The target is a bacterial DUF1905 domain-containing protein.

Target sequence: MGWKQEGALALGPASGSTCAAMAPKAFKAKLEHSGVPGTWSTVRIPFDVEKLFGSRARVAVKGTVNGVPFRGSAMPVGDGSHFLVVNKTLQKEAGASPGDTLEISLEPDTQERTVEVPEELQAALKKNTAARRAFEALSYSHRREYADFVREAKRPETRLARAAKSVVMLTEGKRLKG

Starting minibinder sequence: MYEEEFNRLFEKFAKSGDPSDFSDLMDFIFFDAESPEFEKEVRRRLREDEEFREKFLKVVRESGYEKIFKEFLNQ

All structures and binding effects described here are computed, not measured.

## Round 1: position 69

The starting binder has no reliable docked position, so F69, in its fifth helix, has no known partners. What does F to P at position 69 do?

Prediction: The variant ranks lower and is dropped. Its placement is still uncertain, so contacts offer no explanation, though proline often disrupts helices.

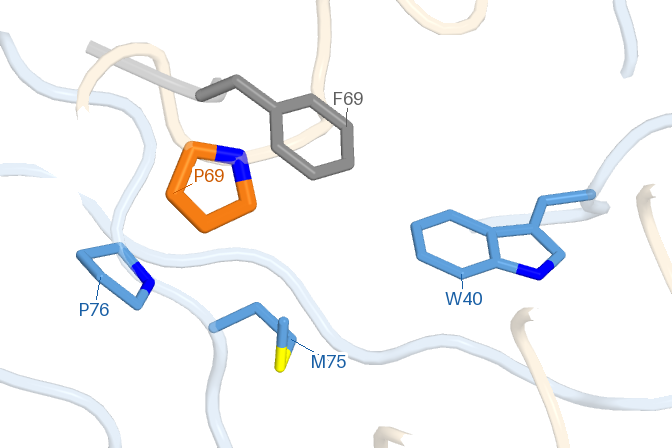
F to P at position 69 near target W40, M75 and P76, with the old side chain gray, the new one orange and target residues blue. Dashes in these pictures mark polar contacts in a single prediction; the text goes by what most predictions agree on, which may be fewer bonds.

## Round 2: position 39

The binder's E39, in helix 3, also has no dependable contacts. How does E to I at position 39 fare?

Prediction: The effect is negative, and the starting design remains the baseline. Trading this charge for a hydrophobic group leaves the docking unresolved and the cause unclear.

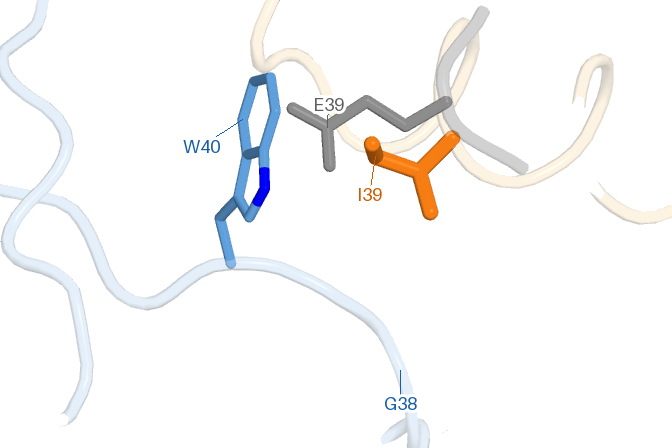
E to I at position 39, overlaid near target G38 and W40.

## Round 3: position 65

Y65 lies in a binder loop, its partners likewise unknown. What comes of Y to L at position 65?

Prediction: The design ranks higher and becomes the baseline. L65 rests against W40, on a target loop. Leucine is smaller than tyrosine and wholly nonpolar, which may suit the tryptophan ring better.

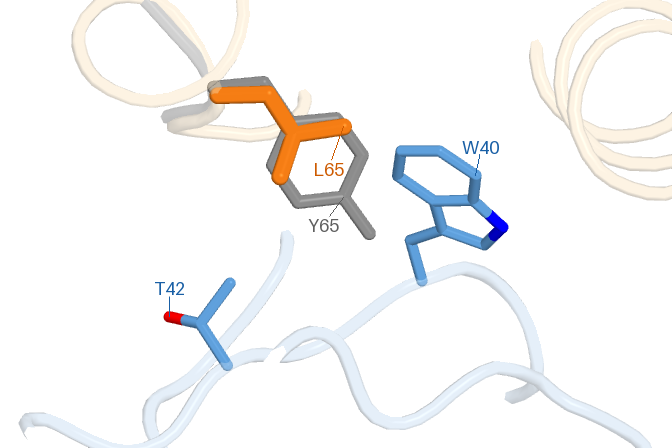
Y to L at position 65, overlaid beside target W40 and T42.

## Round 4: position 3

In the binder's first helix, E3 grazes target R175. Does reversing its charge, E to K at position 3, matter?

Prediction: The effect is about neutral, so the baseline stays. K3 only brushes target K177 and G178, and such glancing contacts probably contribute little with either charge.

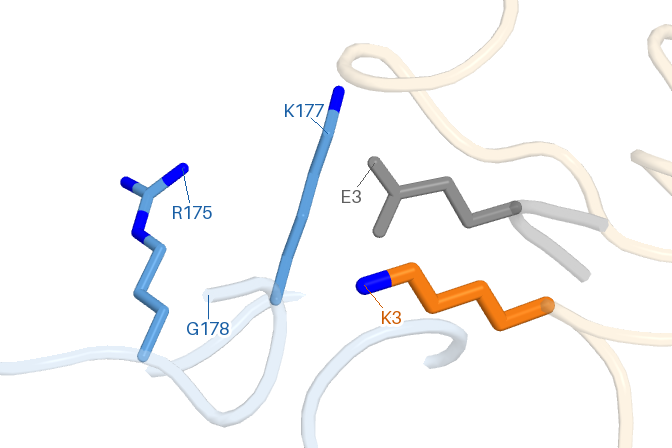
E to K at position 3, with target R175, K177 and G178.

## Round 5: position 65

The binder's L65 leans on target W40. What happens with L to R at position 65?

Prediction: This ranks far lower and is discarded. The binder can no longer be placed reliably. Since tyrosine also ranks below leucine, the spot appears to favor a compact nonpolar group.

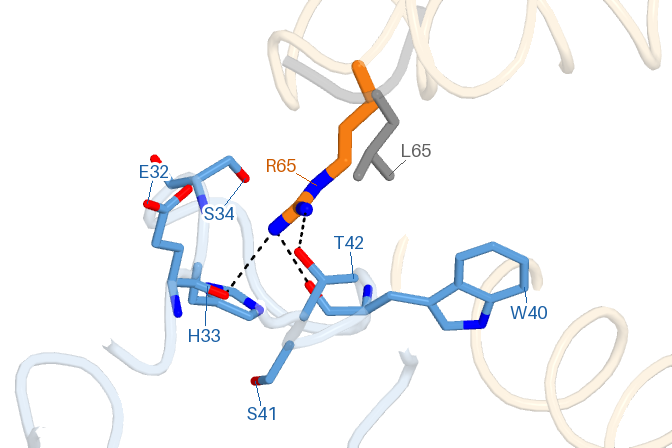
L to R at position 65, with target E32, H33, S34, W40, S41 and T42.

## Round 6: position 31

F31, in binder helix 2, sits against target W40 and the strand residue V85. What follows from F to A at position 31?

Prediction: The effect is negative, and F31 is kept. The docking becomes uncertain, plausibly because alanine's methyl group cannot cover the hydrophobic surface that the ring does.

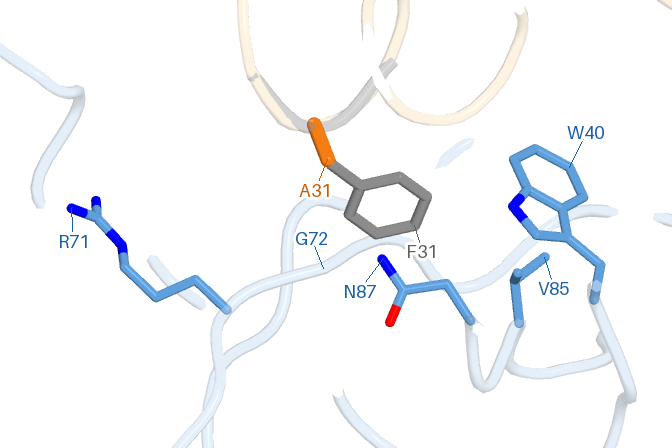
F to A at position 31, overlaid with target W40, R71, G72, V85 and N87.

## Round 7: position 23

Also in binder helix 2, S23 makes faint contact with target T39 and W40. How does S to H at position 23 compare?

Prediction: It ranks below the baseline and is set aside. H23 presses more fully on both residues, so added contact alone is not enough. The bulkier ring may hinder the helix's fit.

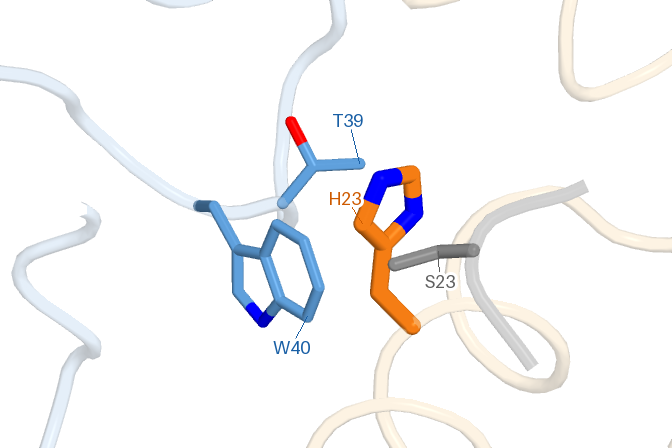
S to H at position 23, beside target T39 and W40.

## Round 8: position 19

The binder's P19, early in helix 2, lies against V36 in a target loop. What is the effect of P to L at position 19?

Prediction: Negative, so proline stays. L19 contacts target T39 instead. That switch does not clearly explain the result, but proline's rigidity may help shape the helix's start.

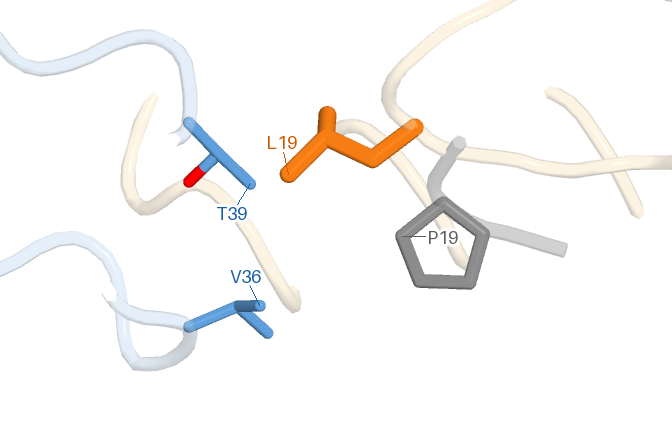
P to L at position 19, with target V36 and T39.

## Round 9: positions 68 and 69

In binder helix 5, I68 touches target T42, M75 and F83, while F69 meets W40. What happens when I to T at position 68 joins F to M at position 69?

Prediction: The pair ranks far higher and forms the new baseline. T68 retains only F83, M69 stays on W40, and the binder shifts. Its F22 and S23 now nestle against W40, and its P19 moves from V36 to T39. Binder Y2 leaves target S141, and binder D27 loses a hydrogen bond to N87.

A smaller residue and a more flexible one may together let the binder settle around the tryptophan, but neither change can be credited alone.

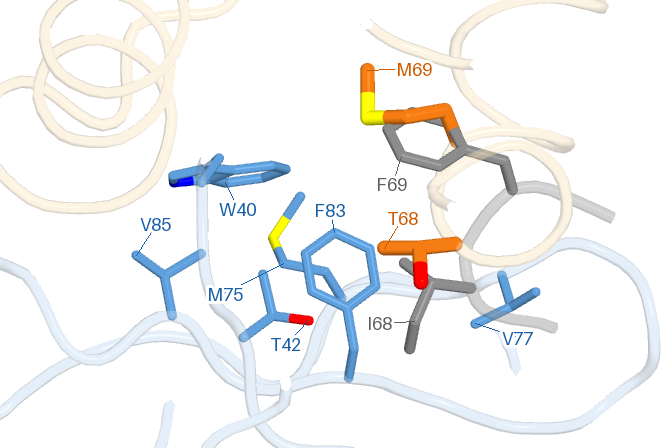
I to T at position 68 and F to M at position 69, with target W40, T42, M75, V77, F83 and V85.

## Round 10: position 34

From a binder loop, E34 hydrogen-bonds to target S73 and forms a salt bridge with R113. What does E to D at position 34 bring?

Prediction: The effect is positive, and the change is carried forward. D34 keeps both interactions and adds a salt bridge and a backbone hydrogen bond with target R58, which binder P36 now touches too. The shorter side chain seems to place its charge within reach of both arginines.

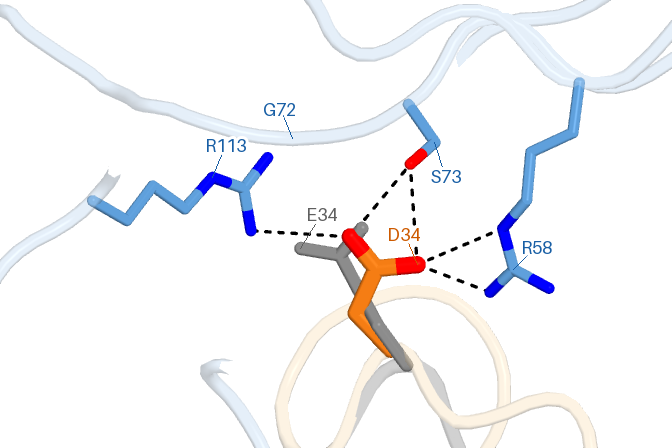
E to D at position 34, overlaid with target R58, G72, S73 and R113.

## Round 11: position 71

E71, in binder helix 5, lies along target P76, V77 and G78, its backbone hydrogen-bonded to that of V77. Where does E to K at position 71 rank?

Prediction: Far lower, leaving the baseline in place. No reliable docking remains. E71 has no salt bridge to lose, so the cause is uncertain, though extra positive charge may sit poorly against a site rich in arginine and lysine.

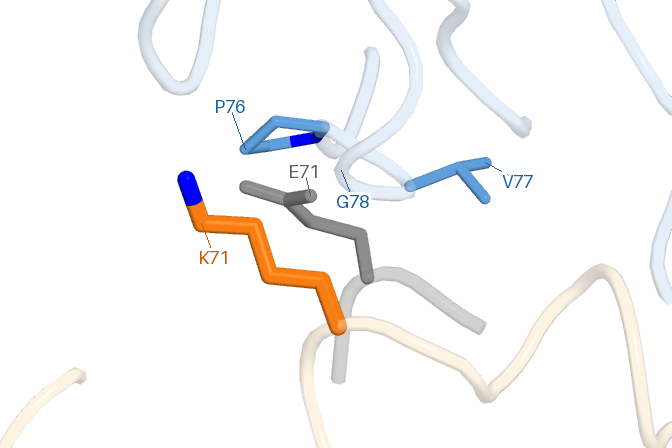
E to K at position 71, beside target P76, V77 and G78.

## Round 12: position 67

K67, in a binder loop, just skims target V77. How does K to H at position 67 turn out?

Prediction: The effect is strongly negative, and lysine is retained. H67 sits more firmly on V77, but binder F31 loses target F70, D34 loses its backbone hydrogen bond to R58, and P36 leaves R58. The local gain apparently disturbs the fit elsewhere.

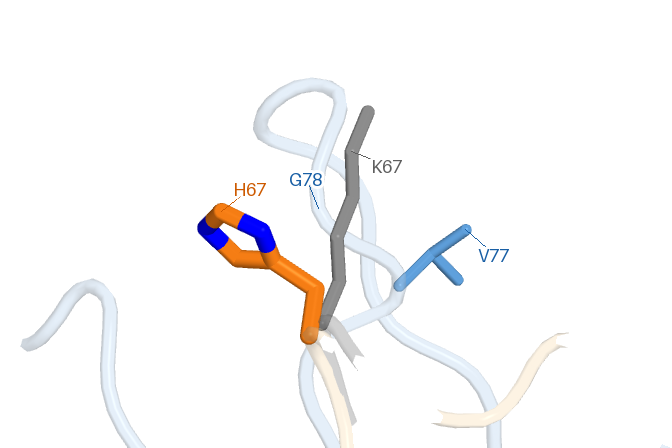
K to H at position 67, overlaid with target V77 and G78.

## Round 13: position 68

The binder's T68 rests on F83, in a target loop. What about T to N at position 68?

Prediction: The variant falls far below the baseline and is dropped. N68 still meets F83, but binder F22 and S23 come off W40, and S23 loses its side-chain hydrogen bond to K88. New contacts from binder P19, S20 and S23 to target V36, K88 and G38, respectively, do not compensate. Asparagine's more polar shape may alter how the binder sits.

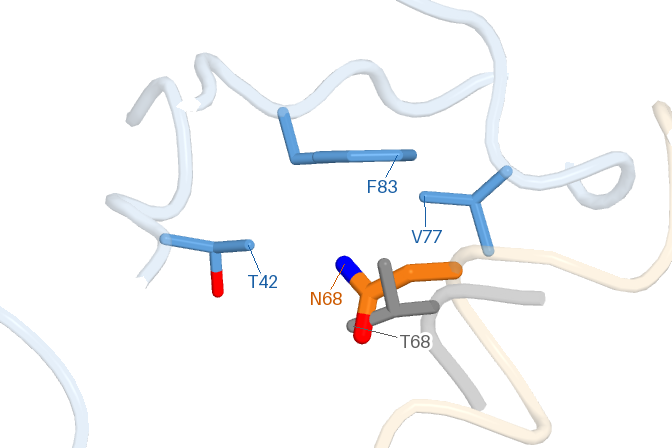
T to N at position 68, with target T42, V77 and F83.

## Round 14: position 68

With binder T68 still against target F83, how does T to L at position 68 perform?

Prediction: Here too the effect is strongly negative, and threonine stays. L68 keeps F83, and binder P19, S23 and F30 gain target V36, T39 and R58, respectively. However, binder M1 leaves F149, while F22 and S23 again leave W40. With both a polar and a nonpolar replacement ranking lower, threonine's small, branched shape probably matters.

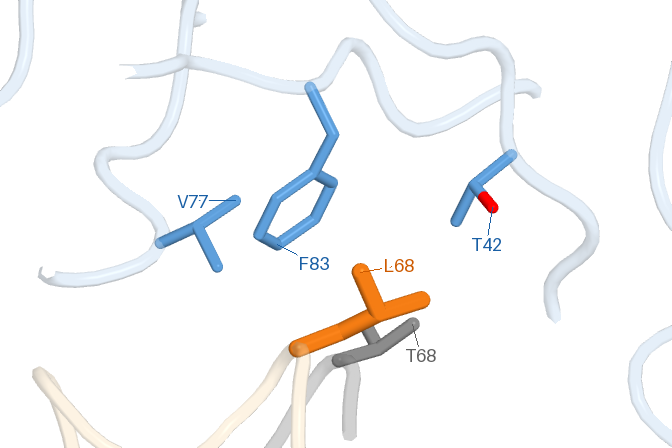
T to L at position 68, with target T42, V77 and F83.

## Round 15: positions 3 and 71

Binder E3 now lightly touches target E145, R175, L176 and K177, while E71 follows the P76 to G78 loop. What results from E to K at position 3 together with E to K at position 71?

Prediction: The combination ranks far lower and is not kept. The docking is again unreliable. The change at 71 does this by itself in round 11, so it is likely sufficient here.

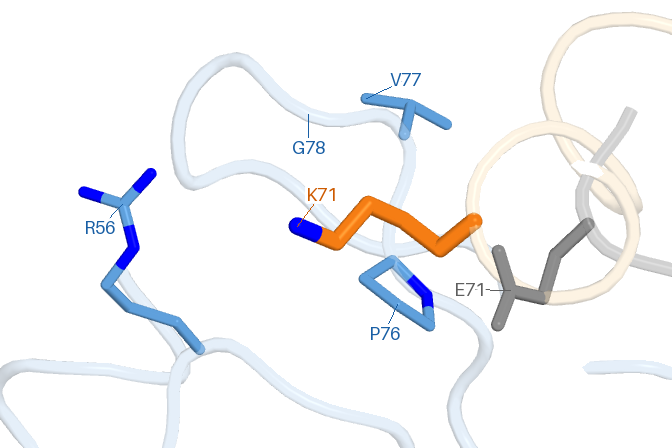
E to K at position 71, with target R56, P76, V77 and G78.

## Round 16: position 29

I29, in binder helix 2, has no consistent contact with the target. What does I to Y at position 29 do?

Prediction: The effect is strongly negative, so the baseline holds. Y29 reaches target R58 and M75, making a backbone hydrogen bond with R58, and the binder shifts. Its P19 moves from T39 to V36 and its S23 meets T39, but hydrogen bonds from S23 to target K88 and from D27 to target W40 disappear. Accommodating the ring seems to cost more than it earns.

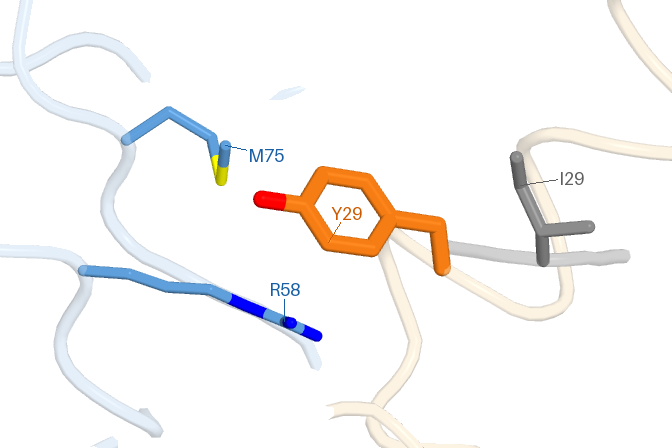
I to Y at position 29, with target R58 and M75.

## What the predictions favor

The best design comes from round 10 and ranks far above the start, with a confidently modelled interface. It carries E to D at position 34, Y to L at position 65, I to T at position 68 and F to M at position 69.

Final sequence: MYEEEFNRLFEKFAKSGDPSDFSDLMDFIFFDADSPEFEKEVRRRLREDEEFREKFLKVVRESGLEKTMKEFLNQ

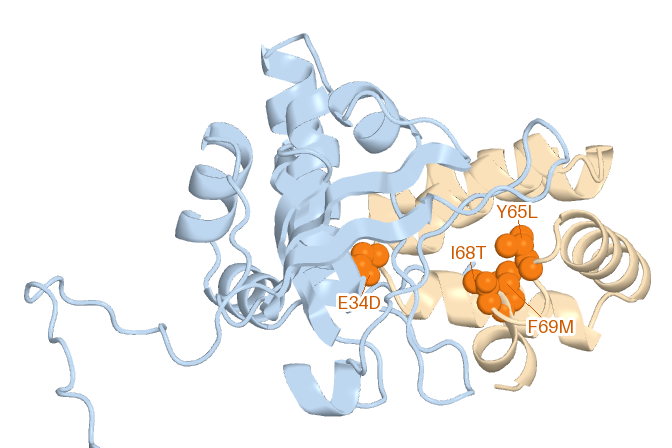
The final complex, with the target pale blue, the binder pale orange and the changed side chains as orange spheres.

The predictions favor a largely hydrophobic cradle for target W40, built from binder F22, M26, F30, L65 and M69, with a small serine at 23. A large nonpolar residue at binder position 31 covers target F70, V85 and L90, while a compact threonine at 68 suits F83.

Around this core, the models favor acidic binder residues facing the target's basic ones: D24 and D27 for K88, E39 for R58, and the short D34 for both R58 and R113. At the edges, binder M1 and Y2 meet the target helix bearing R144, E145 and F149, and E71 lies along the V77 loop.

The predictions argue against positive charge at binder positions 65 and 71, proline at 69, alanine at 31, and asparagine or leucine at 68. The replacements tried at 19, 23, 29 and 67 all make new or closer contacts yet rank lower, so extra contact appears less valuable than preserving the fit around target W40, K88 and R58.